User: The target is a bacterial DUF4258 domain-containing protein, possibly just one domain of it, and the binder is a nanobody.

Target sequence: MVLRDQLDIRVHAAQRMLERNISVDDVLVVLNTGATIEEYPDDTPYPSRLTLGWVAERPVHVVWATAVTGRIVVITVYEPDSEEWDNTFRRRRT

Starting nanobody: QWQLVESGGGLVQAGGSLRLSCTASGFTLRDYSSGWYRQTAGNEREWVAWIDPDGEINYADSVKGRFTISRDNAKNTVYLQMNSLKPEDTAVYYCAAKNPDLPGGWGYYYWGQGTPVTVSS

Co-folded model of the target and the binder:
């Protein structure tokens, strides 16, 4: 279970959260109850993951990684675009 | 049209130093994560050093203490200072940048053409 005090939210991600009205608690819901739908083992500085969750009826994607300290780094947060993602928001449209 | 252009590679003896530069055009590096990867023949590219828009810097374990990444936002340039070079540092060094708003994966990365570095024993 990911706890609030384990999160390092990048300034860039926090700015997107404010723009989208997504709280830290919403991100915790996504990380704790969501589904990892993509993995990026070659991402820098650590392997990162894309997790889909739902804040009420809103689909939310969180890109995150585990730092060497064990902390959870929140890299970016957004609502997936239906033109780029299918109706489940789990798979990319081509 | 965007572009990343590396320079500063070459031949150096073990224990020596080189400074790589990467200048971006068509986008502002300050707003992107950027850094350096390297690749030897027949092997996968490996991460070397990375700096994000917040200014956080991370290094691969194999180069910590020897390499230093920095960014000059006024020149739209990211640098890699490589000290105490070893023969195993021989590789083609690639500059990379990524829009932090996009998901991960190398498909979202912008890549330079690479600059070769050879470290002789």
């Amino acid at each position: 279970m990911v706890l609030r005090d384990q999160l390092d939210i990048r300034v860039h991600a926090a700015q997107r959260m404010l723009e989208r009205n997504i709280s830290v608690d919403d991100v915790l819901v996504v990380l704790n109850t969501g589904a990892t739908i993509e993995e990026y083992p070659d991402d820098t500085p650590y392997p990162s993951r894309l997790t889909l969750g739902w804040v009420a009826e809103r689909p939310v994607h969180v890109v995150w990684a585990t730092a060497v300290t064990g902390r959870i780094v929140v890299i970016t947060v957004y609502e997936p675009d239906s033109e780029e993602w299918d109706n489940t928001f789990r798979r990319r449209r081509t | 049209q965007w572009q990343l252009v590396e320079s500063g590679g070459g031949l150096v003896q073990a224990g020596g130093s080189l400074r790589l530069s990467c200048t971006a055009s068509g986008f502002t590096l300050r707003d992107y994560s950027s850094g350096w990867y390297r690749q030897t023949a027949g092997n996968e590219r490996e991460w070397v050093a990375w700096i994000d828009p917040d200014g956080e810097i991370n290094y691969a374990d194999s180069v910590k203490g020897r390499f230093t990444i920095s960014r000059d936002n006024a020149k739209n340039t990211v640098y890699l200072q490589m000290n105490s070079l070893k023969p195993e540092d021989t590789a083609v060094y690639y500059c990379a940048a990524k829009n932090p708003d996009l998901p991960g994966g190398w498909g979202y990365y912008y890549w330079g053409q690479g600059t070769p570095v050879t470290v002789s024993s």

Where does the nanobody sit?

Reply: It covers the target's Arg10, the helix carrying Val11, His12 and Arg16, the loop from Asp42 to Pro45, and nearby Tyr40, Tyr78 and Arg92. Its CDR2 and CDR3 loops make most of the contacts, helped by the framework. Numbering is sequential along each chain, not by an antibody scheme. All structures and binding outcomes here are computed predictions, not laboratory measurements.

User: What do Asp101→Tyr and Gly104→Thr do in the binder's CDR3?

Reply: This mutant is predicted to bind far more weakly than the start. Asp101 hydrogen-bonds to target His12 and forms a salt bridge with Arg16, while Gly104 grazes target Tyr40 and Asp43. The mutant cannot be placed reliably, so lost charge pairing and added bulk are only possible causes.

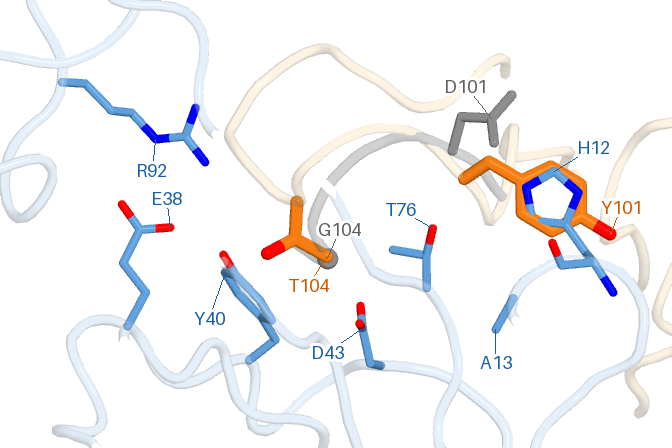
Asp101→Tyr and Gly104→Thr overlaid on the earlier pose, with old side chains gray, new ones orange and target residues, including His12, Tyr40 and Asp43, blue. Dashes in these pictures mark polar contacts in a single prediction; the description keeps to bonds found in a majority of the models.

User: And Pro53→Val in CDR2?

Reply: Predicted affinity increases greatly. Proline has no stable target contact, whereas valine rests against target His12, probably giving the ring a useful nonpolar surface. Elsewhere, the binder's Pro103 backbone gains a hydrogen bond to target Arg92, binder Glu44 no longer sits near the like-charged target Asp42, and binder Gly105 loses a backbone bond to target Asp43. This becomes the best design so far.

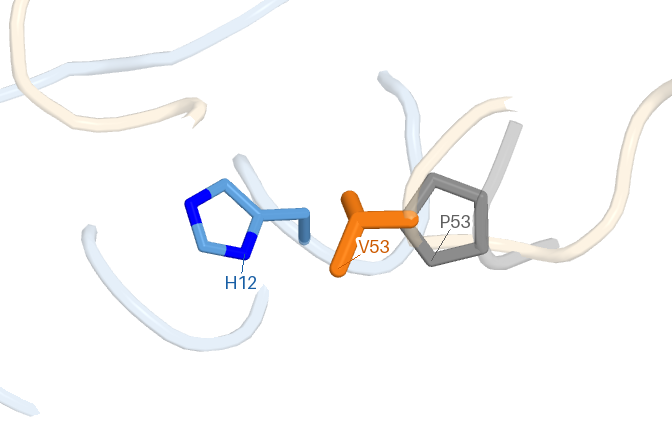
Pro53→Val beside target His12.

User: What if Pro103→Asp is added to that?

Reply: A large loss is predicted. Proline nestles against target Tyr40, Leu50, Val63 and Tyr78. Aspartate keeps only Tyr40 of these and approaches the negatively charged target Glu38. It forms a salt bridge with target Arg92, but that apparently cannot repay putting a charge on a largely hydrophobic patch.

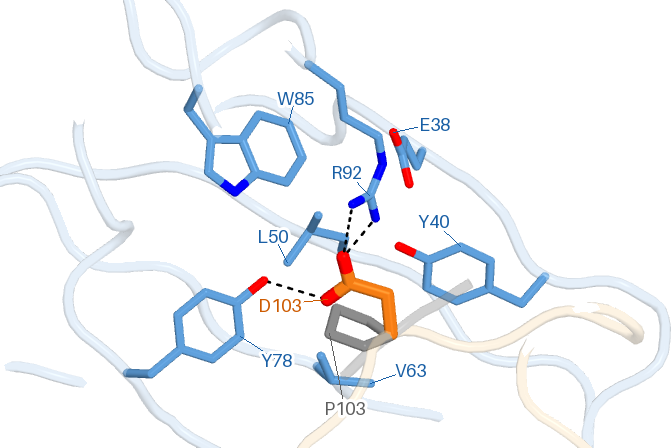
Pro103→Asp with target Glu38, Tyr40, Leu50, Val63, Tyr78 and Arg92.

User: How about Leu29→Phe, Asn58→Tyr and Gly107→Ser?

Reply: Together they are predicted to improve binding, and all three join Val53 in the best design so far. In CDR2, Asn58 touches target Pro45, while the larger tyrosine ring also reaches Tyr46. Positions 29 and 107 make no lasting target contact before or after, so Tyr58 is the plausible contributor, though no mutant isolates it.

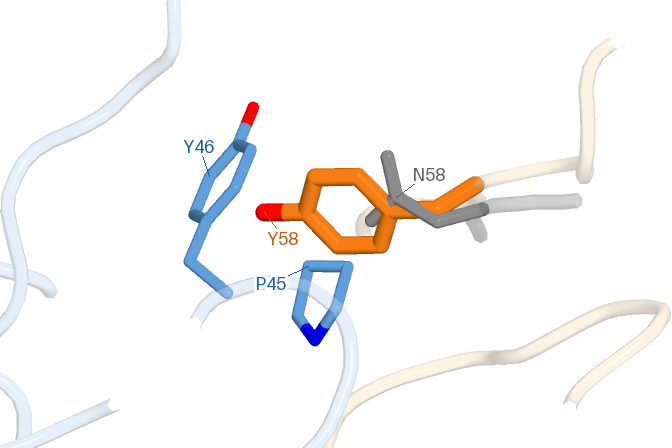
Asn58→Tyr with target Pro45 and Tyr46.

User: What happens with Tyr58→Thr, Asp101→Glu and Pro103→Asn?

Reply: Predicted affinity decreases sharply. Thr58 loses target Tyr46. Glu101 keeps target His12 and Arg16 and adds a salt bridge to Arg20. Asn103 hydrogen-bonds to target Tyr40 and Tyr78 and touches Val63, but gives up packing against Leu50 and Tyr78. The new polar bonds seem a poor exchange for ring packing.

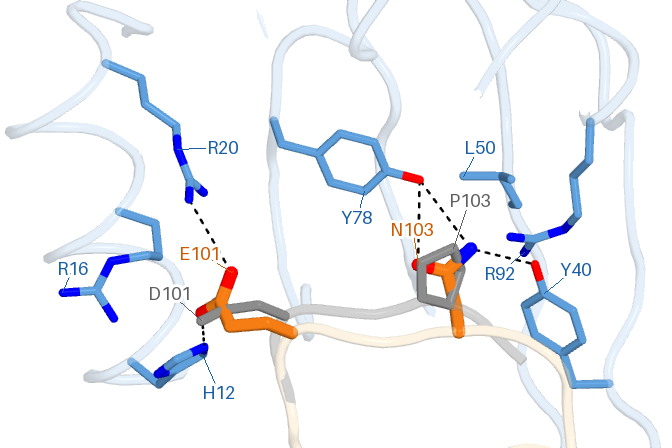
Pro103→Asn and Asp101→Glu with target His12, Arg16, Arg20, Tyr40 and Tyr78.

User: And Lys98→Asn, Asp101→Asn and Trp106→Ser?

Reply: These are predicted to be highly damaging. Asn98 loses a faint contact with target Asp43. Neutral Asn101 keeps the hydrogen bond to target His12 but loses the Arg16 salt bridge. Ser106 still hydrogen-bonds to target Asp42, without tryptophan's packing. Either the missing charge or the missing ring could matter.

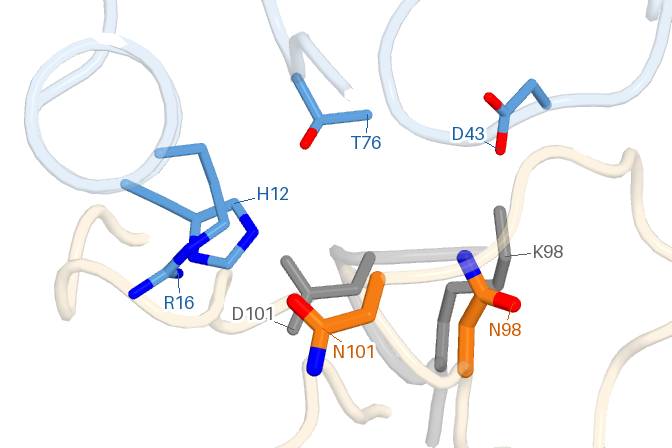
Asp101→Asn and Lys98→Asn with target His12, Arg16, Asp43 and Thr76.

User: What about Asp101→Thr with Tyr109→His?

Reply: The mutant is predicted to bind much more weakly, and its position on the target is uncertain. Threonine cannot replace the charge facing target Arg16. Histidine, shorter than tyrosine, may miss the hydrogen bonds to target Asp43 and the Thr44 backbone.

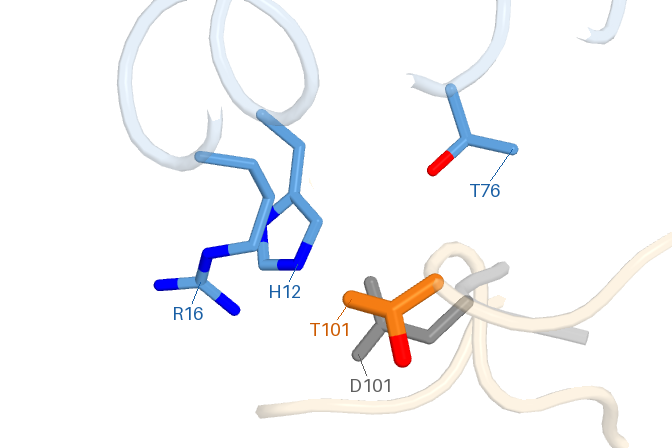
Asp101→Thr with target His12, Arg16 and Thr76.

User: How do Tyr58→Val and Asp101→Ile fare?

Reply: They bring a large predicted loss, with no dependable structure to inspect. Isoleucine's side chain can neither hydrogen-bond to target His12 nor pair with Arg16, and valine presumably covers less of target Pro45 and Tyr46.

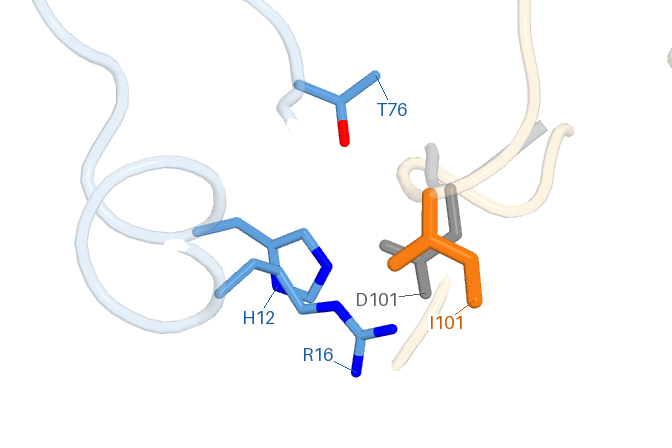
Asp101→Ile with target His12, Arg16 and Thr76.

User: And Tyr58→Val with Asp101→Glu?

Reply: Predicted affinity decreases, though less steeply. Val58 touches target Pro45 but not Tyr46, and binder Asp54 stops packing against target Arg10. Glu101 holds target His12 and bridges to Arg16 and Arg20. Since the previous mutant also has Val58, the comparison favors glutamate over isoleucine, probably for its charge. It does not settle glutamate against aspartate.

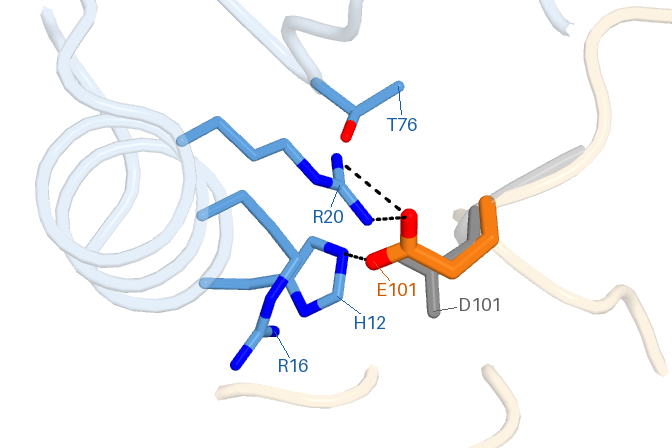
Asp101→Glu with target His12, Arg16, Arg20 and Thr76.

User: What follows from Trp50→Ser, Asp52→Gln and Gly105→His?

Reply: They are predicted to impair binding severely. Ser50 hardly reaches target Thr44, where tryptophan packs, and Gln52 loses the salt bridge to target Arg10. Binder Asp54 also loses contacts with target Arg10 and His12. His105 gains packing against target Tyr40, apparently too little to offset a loosened CDR2.

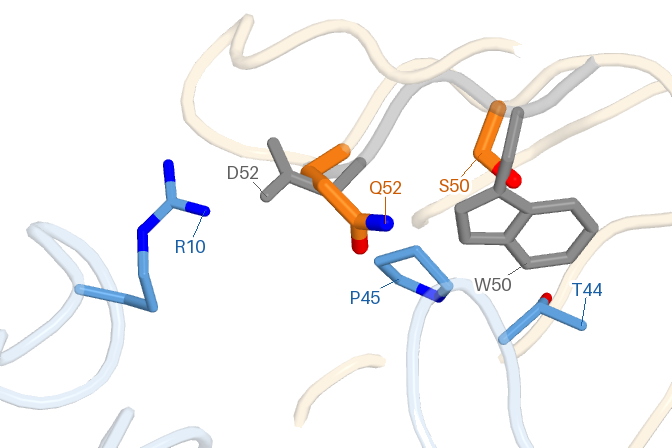
Asp52→Gln and Trp50→Ser with target Arg10, Thr44 and Pro45.

User: What about Asp54→Glu and Gly104→Ser?

Reply: Predicted affinity falls steeply, and no reliable pose emerges. Asp54 pairs with target Arg10 and hydrogen-bonds to the backbone of Val11 and His12, at the start of a helix. Glutamate keeps the charge but may be too long for that arrangement. Alternatively, a side chain at 104 may disturb CDR3.

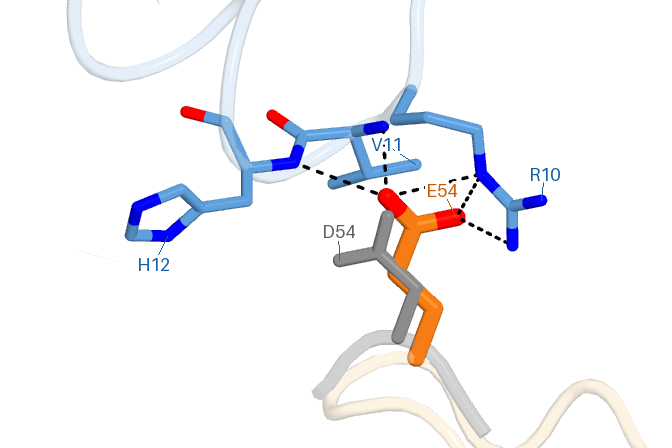
Asp54→Glu with target Arg10, Val11 and His12.

User: And Trp50→Arg with Gly104→Val?

Reply: This pair is predicted to be very damaging, and the mutant's contacts cannot be assigned. Arginine replaces the broad ring against target Thr44 with a flexible, charged chain, while valine adds bulk near target Tyr40, Asp43 and Arg92. Either could be responsible.

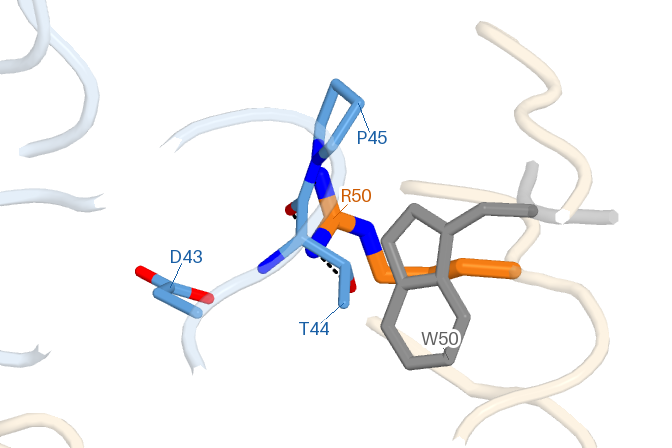
Trp50→Arg with target Asp43, Thr44 and Pro45.

User: What do Val53→Ala, Trp106→Ser and Tyr108→Phe do?

Reply: Much weaker binding is predicted. Ala53 loses target His12, and Ser106 hydrogen-bonds to target Asp42 without packing against it. Phe108, lacking the hydroxyl, loses the hydrogen bond and most contact with target Arg92. Hydrogen bonds rearrange elsewhere, but apparently do not compensate for trimming three contacting side chains.

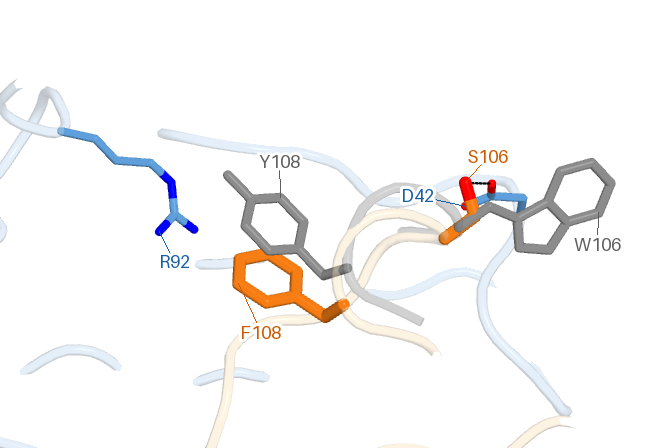
Trp106→Ser and Tyr108→Phe with target Asp42 and Arg92.

User: How about Asp54→Asn, Pro103→Ser and Tyr108→Arg?

Reply: The predicted loss is large. Asn54 gives up the salt bridge to target Arg10 and the bond to the Val11 backbone. Ser103 keeps proline's partners and adds hydrogen bonds. Arg108 pairs with target Glu84 but sits near the positive Arg92. Poorer charge matching around both target arginines is a possible explanation.

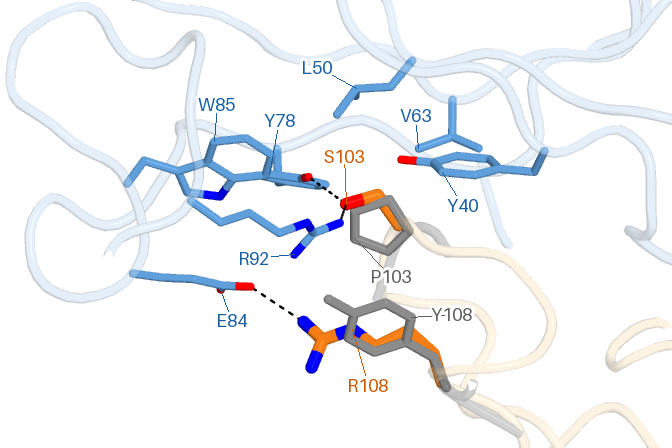
Pro103→Ser and Tyr108→Arg with target Tyr40, Leu50, Tyr78, Glu84 and Arg92.

User: What does Gly104→Ile do alone?

Reply: It is predicted to impair binding greatly. The contacts do not explain this: both residues only brush the target, and the mutant even gains a salt bridge from binder Lys98 to target Asp43. Glycine may permit a loop shape that other residues resist, which would also fit the mutants carrying threonine, serine or valine here.

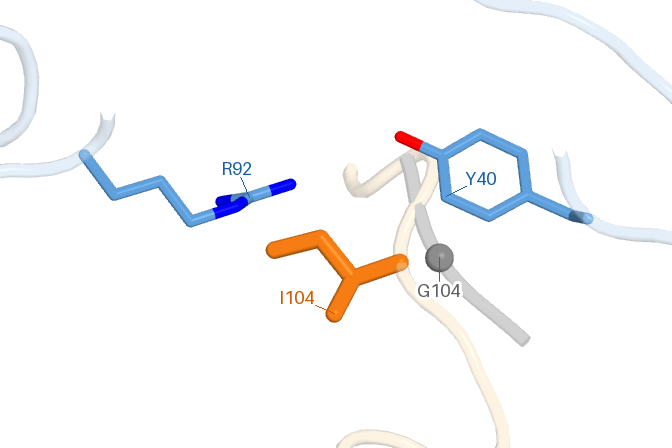
Gly104→Ile with target Tyr40 and Arg92.

User: And Asp31→Ile, Ile57→Thr and Trp106→Phe?

Reply: This mutant is predicted to bind more weakly. Positions 31 and 57 have no steady partner on the target either way. Phe106 still lies against target Asp42 but loses the hydrogen bonds to it. The binder's Tyr37 and Tyr109 also lose their bonds to target Thr44.

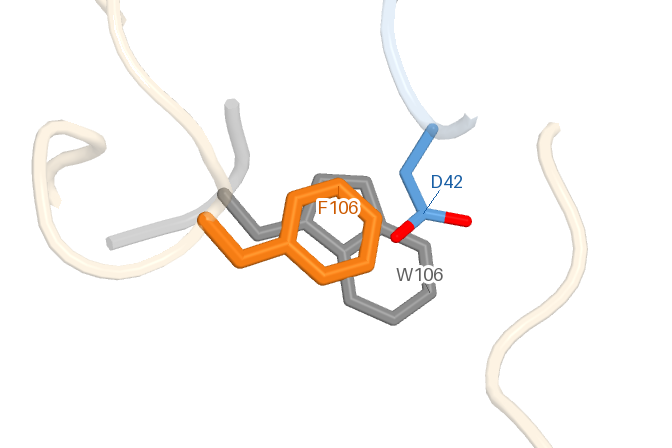
Trp106→Phe with target Asp42.

User: What about Trp106→Phe by itself?

Reply: Predicted affinity decreases here too. Packing against target Asp42 survives, but the hydrogen bonds to it go, as does binder Tyr109's bond to the target Thr44 backbone. Tryptophan probably suits this spot because it combines a ring with an NH donor, whereas phenylalanine offers only packing and serine only hydrogen bonding.

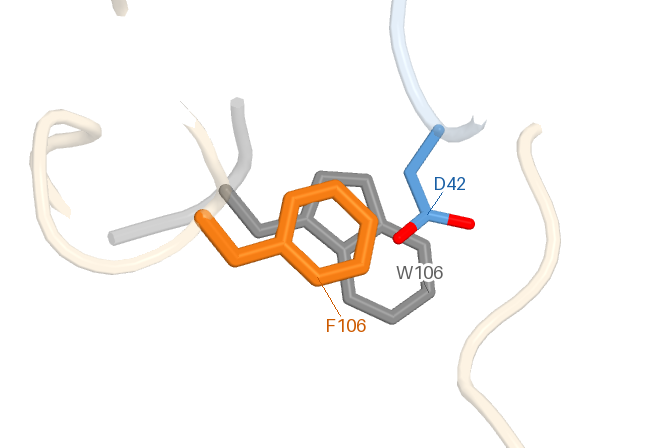
Trp106→Phe beside target Asp42.

User: What happens with Tyr32→Asn and Leu102→Arg?

Reply: The mutant is predicted to bind more tightly and becomes the best design so far. Neither position, in CDR1 and CDR3 respectively, holds a stable target contact before or after, and binder Tyr109 loses its bond to the target Thr44 backbone. The contacts leave this gain unexplained, and neither substitution can be credited alone.

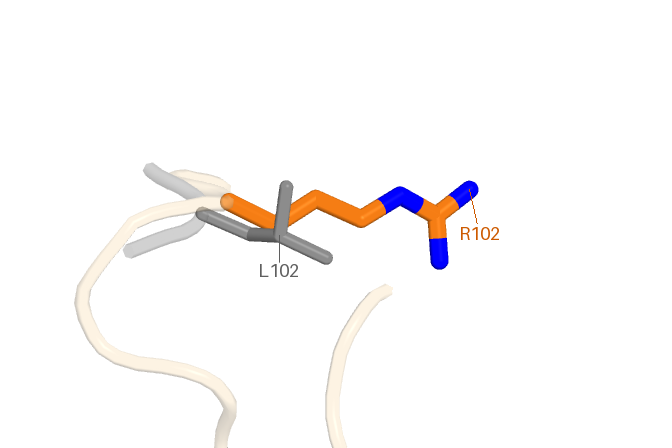
Leu102→Arg, with no target residue close enough to be drawn.

User: Which design is best overall?

Reply: That one, which carries Leu29→Phe, Tyr32→Asn, Pro53→Val, Asn58→Tyr, Leu102→Arg and Gly107→Ser. It is predicted to bind far more tightly than the start, with a confidently modelled interface.

Final sequence: QWQLVESGGGLVQAGGSLRLSCTASGFTFRDNSSGWYRQTAGNEREWVAWIDVDGEIYYADSVKGRFTISRDNAKNTVYLQMNSLKPEDTAVYYCAAKNPDRPGGWSYYYWGQGTPVTVSS

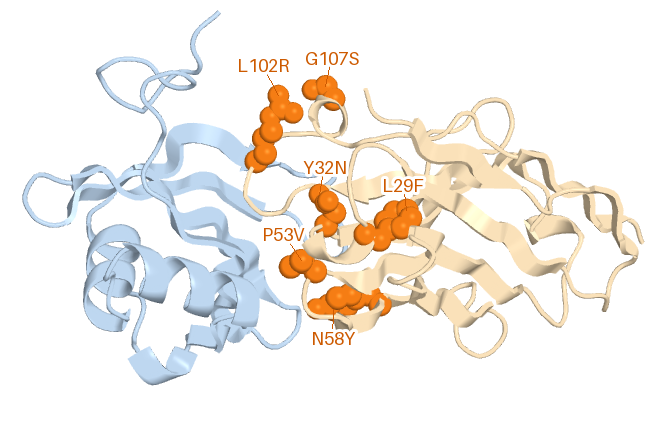
The final complex, with the target pale blue, the binder pale orange and side chains that differ from the start as orange spheres.

User: So what does this target want from a binder?

Reply: The clearest predictions come from single substitutions. They favor a compact nonpolar valine at binder position 53 against target His12, proline at 103 on the patch of target Tyr40, Leu50, Val63 and Tyr78, glycine at 104, and tryptophan at 106 to both pack and hydrogen-bond at target Asp42.

Combined substitutions suggest, less directly, a preference for acidic side chains facing the target's arginines: binder Asp52 and Asp54 at Arg10, and Asp101 at Arg16. They also favor aromatic ones, with binder Trp50 and Tyr58 along target Thr44 and Pro45, and binder Tyr108 and Tyr109 hydrogen-bonding to target Arg92 and Asp43.

The predictions disfavor neutralizing those acids, shrinking those rings, placing an acid at 103 or adding a side chain at 104, even when a new salt bridge or hydrogen bond appears in exchange.